# Designing a minibinder against an acidic patch on a CopY family regulator

The site on this CopY family transcriptional regulator, from the Cyanobacteriota/Melainabacteria group, posed a mixed chemical problem. A helix end and its adjoining loop displayed leucine, methionine and tyrosine among many acidic side chains, with an arginine on a neighbouring helix. A binder had to cover the nonpolar surface while accommodating both kinds of charge. All structures and binding outcomes described here were computed, not measured.

Target sequence: MDFKQGDFENILMNAIWDMEELDYEEIDVSEVQSRINSEEQSWAYTTVKTVLDRLVKKESLERVKFNKKFFYKSIISRKEAGINAIEKLARQYFKGEMRELIKAADKVCAGVLIYR

Starting binder, a helical protein of 77 residues: VSDAPAGPGSRREQLRLRRRRRELMRRARHALRRKLGYSPAEAFEILRELHRPATANGLTDESLDGLEARVEALENQ

Folding the sequences together gives this model.
């Protein structure tokens, strides 16, 4: 379903951003797979590759070839992706009114602070 | 002229420092994964700890000298 697909795409993008922030330069499918897999959650190589290549088609990532291997690099920064997500929320739920989104965010923040 | 960007030497210096850090991190990752046999997950966590002091102290040759000494220690284990 699109909701679950968008969540997995975000997991992959965050993995790539995390590695790039540590100056990784050659991020292949196996490196991404290793970053996101754990004892409690495991994704197959082909699943990770398919979604990474979809992110390339969406221009969130670029794929480069070096020494007969494909590597991935982010096109969209974590900050840009976050800004785009905020704008999308404003359109979807607040009729494009950013002030209404900000009011809602303030209520969420107050609720979190109240409950701790 | 109050809005002049950082001079070309300053921009080149920052690019040089980033490239040096990148090379040091590449060496560390290689030592952890290929020489010392750490898993990708273990290497990631060690690299994060190596990277933290250079980030906290700013990107300078002094902070990278410290990182380089730690990378050399890994390579010599």
């Amino acid at each position: 379903m699109d909701f679950k697909q968008g969540d997995f795409e975000n997991i992959l993008m965050n993995a790539i951003w995390d590695m790039e922030e540590l100056d990784y330069e050659e991020i292949d499918v196996s490196e991404v797979q290793s970053r996101i897999n754990s004892e409690e959650q495991s994704w197959a190589y082909t699943t990770v590759k398919t979604v990474l290549d979809r992110l390339v088609k969406k221009e969130s990532l670029e794929r480069v070839k070096f020494n007969k291997k494909f590597f991935y690099k982010s096109i969209i920064s974590r900050k840009e992706a976050g800004i785009n997500a905020i704008e999308k929320l404003a359109r979807q739920y607040f009729k494009g009114e950013m002030r209404e989104l900000i009011k809602a965010a303030d209520k969420v923040c107050a609720g979190v602070l109240i409950y701790r | 002229v109050s809005d002049a960007p950082a001079g070309p030497g300053s921009r080149r210096e920052q690019l040089r420092l980033r490239r040096r850090r990148r090379e040091l991190m590449r060496r560390a990752r290689h030592a952890l994964r290929r020489k010392l046999g750490y898993s990708p997950a273990e290497a990631f966590e060690i690299l994060r700890e190596l990277h933290r002091p250079a980030t906290a102290n700013g990107l300078t040759d002094e902070s990278l000298d410290g990182l380089e000494a730690r990378v050399e220690a890994l390579e010599n284990q």

The starting binder presented an arginine-rich first helix to the target's acidic loop and E31, while its second helix lay across target L22, Y24 and R35. Replacements always refer to the binder. Each design was compared with its parent, the best design up to that point.

## The faces of helices 1 and 2

R12E/A41N improved the modelled interface and became the parent. Position 12, in helix 1, had no steady target contact before or after. In helix 2, A41 had also been unengaged, but the asparagine hydrogen-bonded to the backbone of target S34 and to target R35. These bonds were the likely source of the gain, although the replacements were not tested separately.

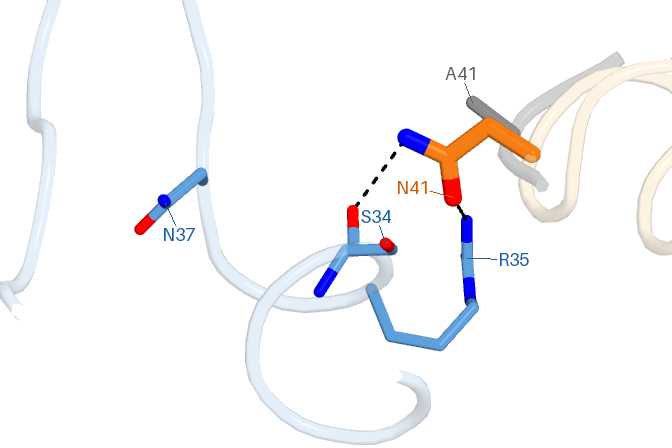
A41N beside target S34, R35 and N37, with the old side chain gray, the new one orange and target residues blue, as in all close-ups. Dashes in these pictures mark polar contacts in a single prediction; the description keeps to bonds found in a majority of the models.

M25N/R33E, both in helix 1, weakened predicted binding. Methionine had rested against target L22 and D23; asparagine still touched L22 and hydrogen-bonded to its backbone and to D23. E33 lost the arginine's faint contact with target E31, and the salt bridge from binder R29 to that glutamate disappeared amid other rearrangements. The new hydrogen bonds apparently could not offset reduced nonpolar cover and a poorer charge match.

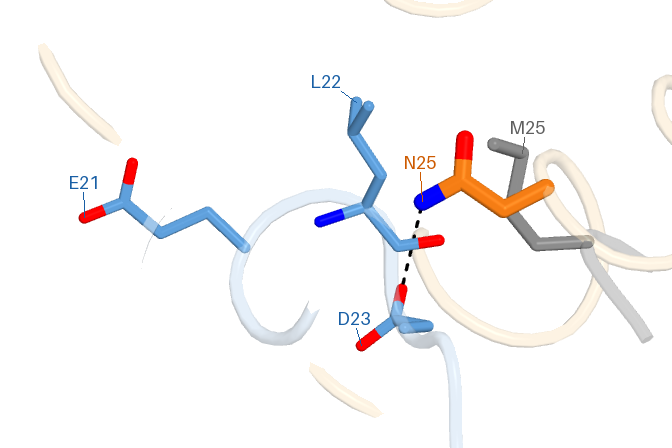
M25N with target E21, L22 and D23.

F44Q/L47F was a far poorer predicted binder, with no reliable placement on the target. In the parent's helix 2, F44 nestled among target D18, M19, L22, Y24 and R35, and L47 leaned on target Y24. Glutamine probably covered this patch poorly, while the added ring at 47 may have crowded the tyrosine.

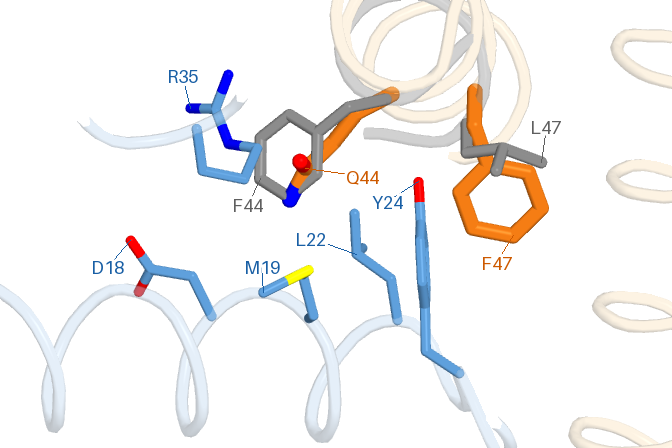
F44Q/L47F overlaid on the parent's pose, with target D18, M19, L22, Y24 and R35.

With L47V/R48L, the modelled interface deteriorated sharply. The shorter valine touched target L22 instead of Y24. Leucine at 48 kept the arginine's contact with L22 and removed a positive charge near target R35. Binder R29, however, exchanged its salt bridge to target E31 for backbone hydrogen bonds to target L22 and D23, suggesting that the helices had settled differently.

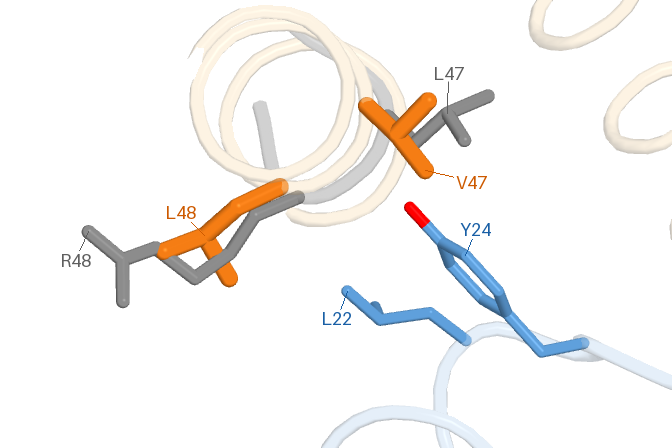
L47V/R48L with target L22 and Y24.

R26K/L47F was predicted to bind much more weakly, and its binding mode was uncertain. R26, in helix 1, had made no steady contact, and lysine preserved its charge. Suspicion therefore fell mainly on phenylalanine, which again displaced the leucine that had fitted against target Y24.

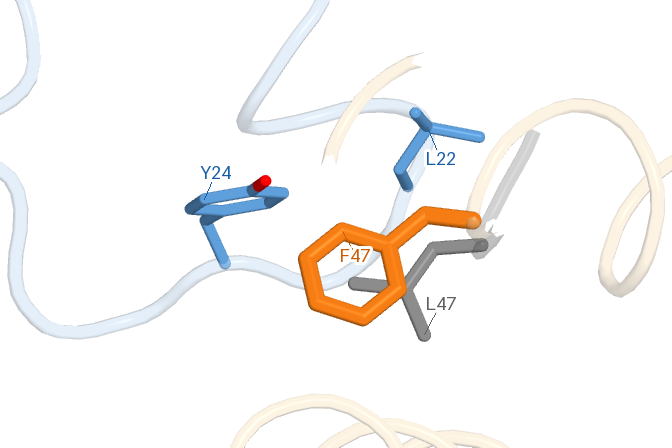
L47F with target L22 and Y24.

M25I/H51E was expected to hurt badly and yielded no trustworthy complex. M25 had covered target L22 and D23, while H51, in helix 2, touched L22 and hydrogen-bonded to the backbone of target E21. Branched isoleucine may have lacked methionine's reach, and glutamate could neither donate that bond nor easily sit beside an acidic surface.

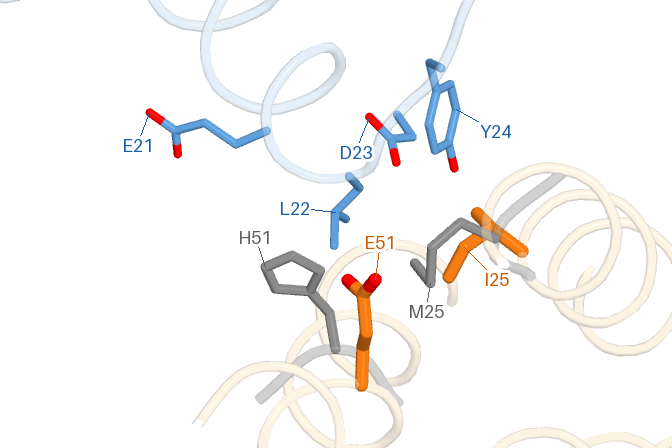
M25I/H51E with target E21, L22, D23 and Y24.

Predicted binding was also much weaker for R21L/R48Y. In helix 1, leucine still touched target D23 but could not reproduce the arginine's salt bridge. Tyrosine at 48 retained contact with target L22. Either the lost charge pair or the bulky ring could have been responsible.

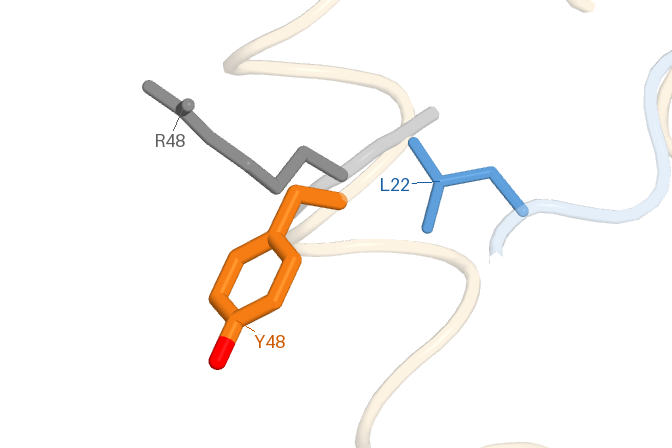
R48Y with target L22.

## Along helix 2 and beyond it

A43T/E62A was a better predicted binder and became the parent. In helix 2, threonine brushed target Y24, with which alanine had made no steady contact, and binder R29 gained a hydrogen bond to the backbone of target E25. Position 62, in helix 3, stayed outside the interface. A subtle adjustment against the loop may have helped, though these small changes did not fully explain the gain.

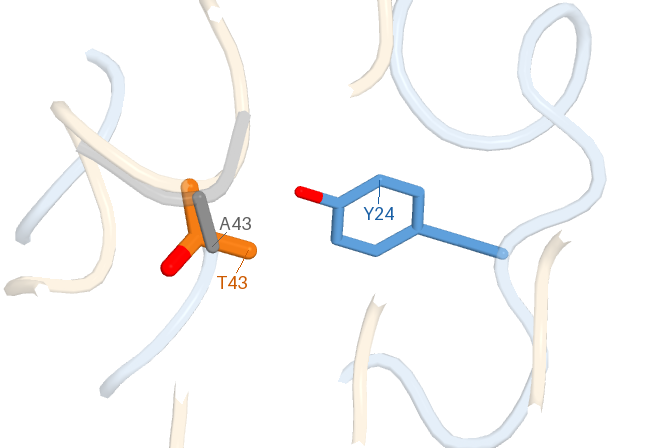
A43T with target Y24.

R48S/P53E strengthened predicted binding and was carried forward as the parent. Serine still touched target L22, without placing a positive charge near target R35. Position 53, also in helix 2, had no steady contact in either form. Relief of repulsion was a plausible cause, but leucine and tyrosine at 48 had removed that charge too, so serine's small size or the accompanying replacements probably also mattered.

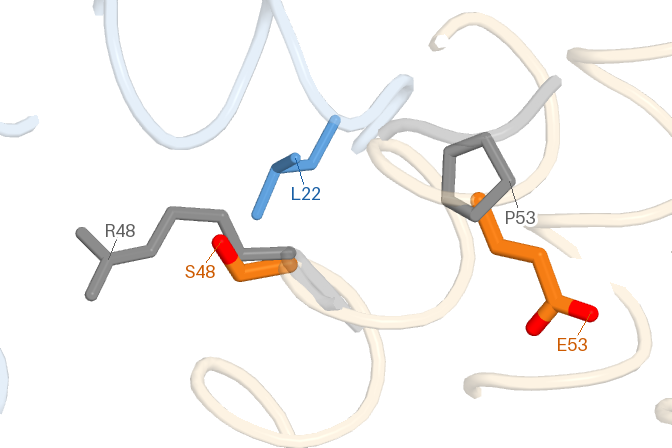
R48S/P53E with target L22.

The modelled interface deteriorated with N41D/H51Y. Aspartate formed a salt bridge with target R35 and a hydrogen bond to target S34, but lost asparagine's bond to the S34 backbone. Tyrosine stayed against target L22 without histidine's bond to the backbone of target E21. The new charge pair seemed a poor trade for those backbone bonds.

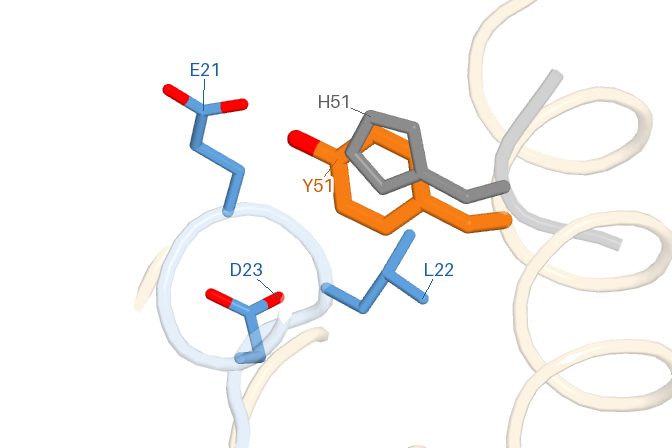
H51Y with target E21, L22 and D23.

## Contacts around the target's tyrosine and acidic loop

F44A/E45A was predicted to bind far more weakly, and no dependable pose emerged. E45, in helix 2, had only grazed target R35, whereas F44 had reached across the patch around target M19, L22 and Y24. A methyl group could hardly fill the ring's space, making F44A the likelier cause.

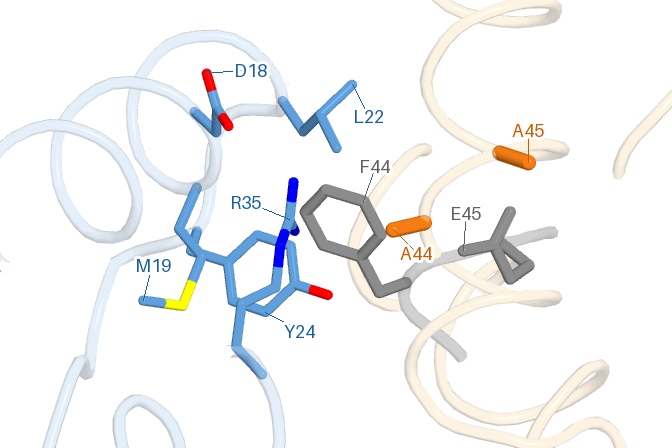
F44A/E45A with target D18, M19, L22, Y24 and R35.

R21E/R29L made a much poorer predicted binder that could not be placed with confidence. R21 had paired with target D23, which glutamate would tend to repel. R29, in helix 1, had lain against target Y24, hydrogen-bonded to the backbone of target E25 and E26, and formed a salt bridge with target E31. Leucine could supply none of those polar interactions.

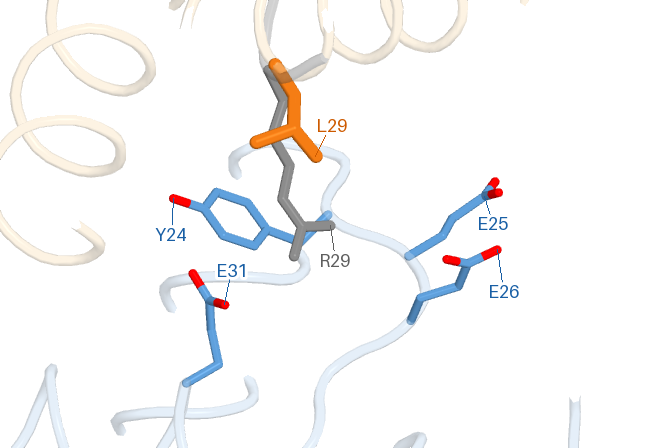
R29L overlaid on the parent's pose, with target Y24, E25, E26 and E31.

For R22N/P40Y, predicted binding was far weaker and the complex ill-defined. R22, in helix 1, had touched target D23 and paired with target E25, a salt bridge unavailable to neutral asparagine. P40 had sat against target S34 at the start of helix 2. Tyrosine there may have been too large, or lacked proline's backbone constraint.

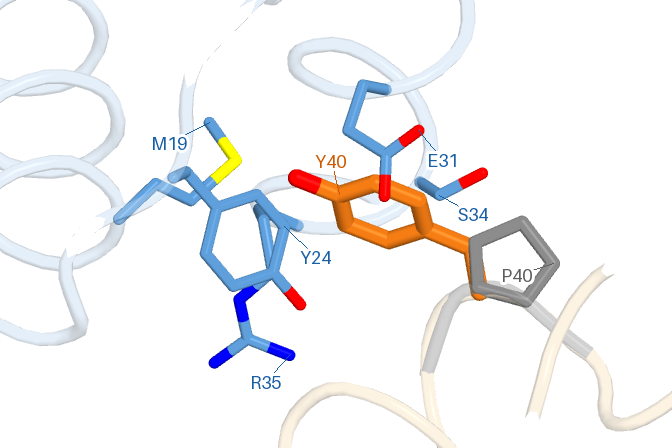
P40Y overlaid on the parent's pose, with target M19, Y24, E31, S34 and R35.

R26E/R29N was expected to hurt greatly, leaving no credible docking arrangement. In this parent R26 lightly touched target E25, so glutamate would have brought like charges together. Asparagine at 29 could donate hydrogen bonds, but probably lacked the length, as well as the charge, to link the target's loop to its E31.

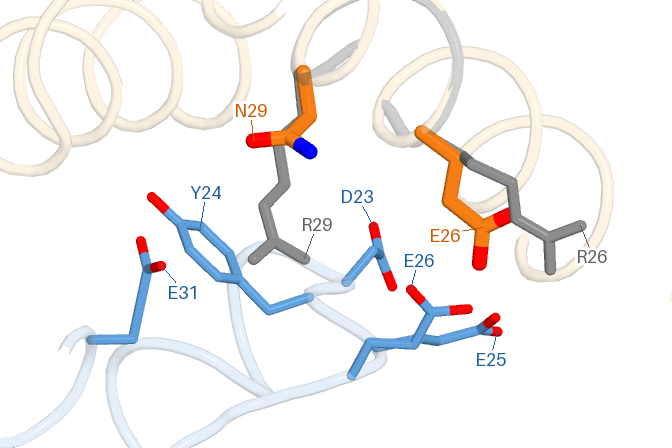
R26E/R29N overlaid on the parent's pose, with target D23, Y24, E25, E26 and E31.

## The start of helix 2 and the basic face of helix 1

R21H/P40V gave much weaker predicted binding, without a settled pose. Histidine, shorter and mostly neutral, was an unlikely substitute in R21's salt bridge to target D23. Valine was close to proline in size but may not have held the same shape against target S34.

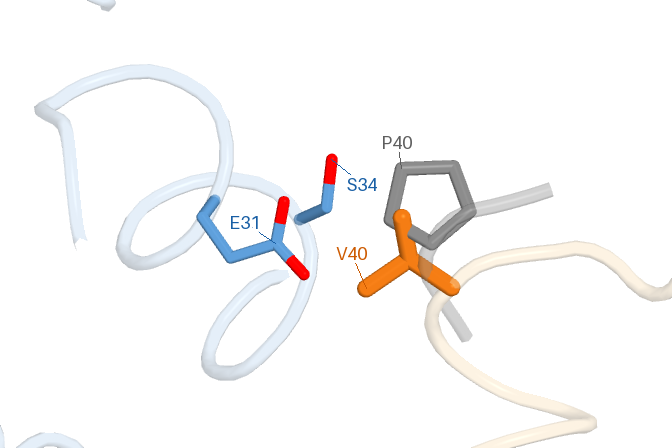
P40V with target E31 and S34.

Under P40D/L47Q, the modelled interface deteriorated severely. Aspartate kept contact with target S34 and added a hydrogen bond, but sat near the like charge of target E31. Glutamine only skimmed target L22 and Y24, where leucine had rested firmly on the tyrosine. Binder R29 also lost its salt bridge and backbone hydrogen bonds, suggesting that the disturbance had spread to helix 1.

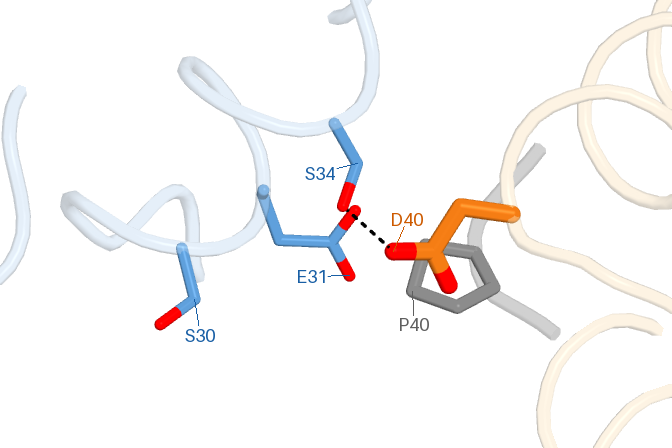
P40D with target S30, E31 and S34.

R22K/R26L left predicted binding about the same, so the parent was retained. Lysine preserved both the contact with target D23 and the salt bridge to target E25. Leucine rested against E25, which R26 had only brushed, while binder R29 lost its bond to the backbone of target E26. Keeping a long, positive side chain at 22 appeared sufficient.

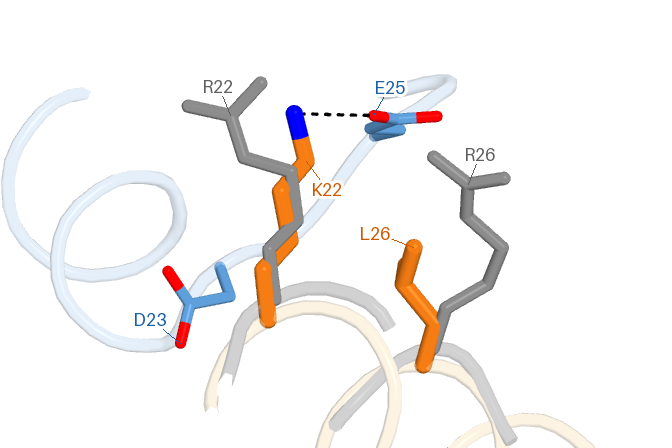
R22K/R26L with target D23 and E25.

R22Y/F44E was a far poorer predicted binder, with an unresolved binding mode. Tyrosine removed the charge that had paired with target E25. Glutamate replaced the central ring with a carboxylate, which probably suited neither the nonpolar target residues nor target D18, despite the nearby target R35.

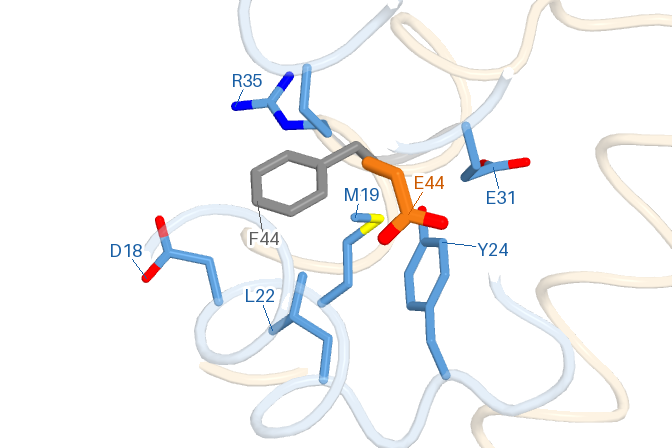
F44E overlaid on the parent's pose, with target D18, M19, L22, Y24, E31 and R35.

E45W/L47F was predicted to bind much more weakly and found no convincing pose. Tryptophan replaced a glutamate in marginal contact with target R35, and phenylalanine replaced the leucine against target Y24. Every design containing L47F had fared this way, which suggested a poor fit for the ring, although it was never tested alone.

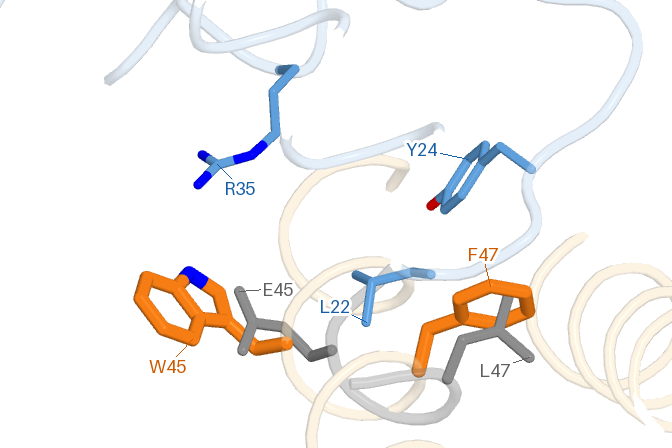
E45W/L47F with target L22, Y24 and R35.

## The assembled interface

The best design carried R12E/A41N/A43T/R48S/P53E/E62A. It was predicted to bind far more tightly than the starting binder, and its interface was modelled with confidence.

Final sequence: VSDAPAGPGSREEQLRLRRRRRELMRRARHALRRKLGYSPNETFEILSELHREATANGLTDASLDGLEARVEALENQ

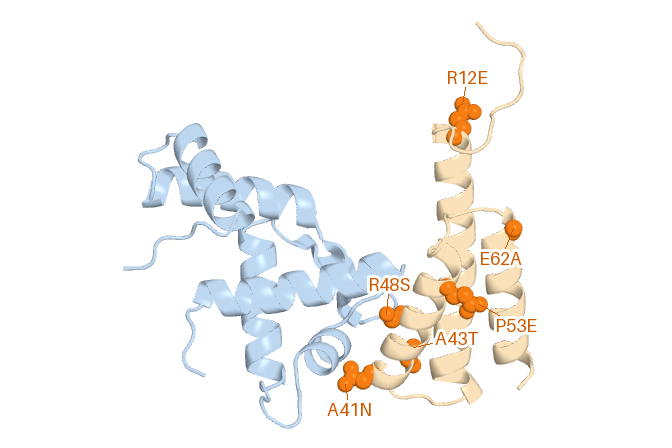
The whole final complex, with the target pale blue, the binder pale orange and side chains that differ from the start as orange spheres.

## What this target wants from a binder

Because replacements came in pairs, preferences at single positions remained inferences. The predictions favored a nonpolar centre, with binder F44 over the target's M19, L22 and Y24, binder L47 against Y24, and binder M25 against L22. Around it they favored long, positive side chains: binder R21 for target D23, arginine or lysine at 22 for target E25, and R29 for the loop backbone and target E31, which binder R33 also engaged.

At the edges, the predictions favored binder P40 against target S34, hydrogen-bond donors N41 and H51 for exposed target backbone, and a small, neutral serine at 48. They argued against shrinking the ring at 44 or making it polar, changing leucine's size or polarity at 47, giving up the salt bridges of helix 1, and placing acidic side chains beside the target's own.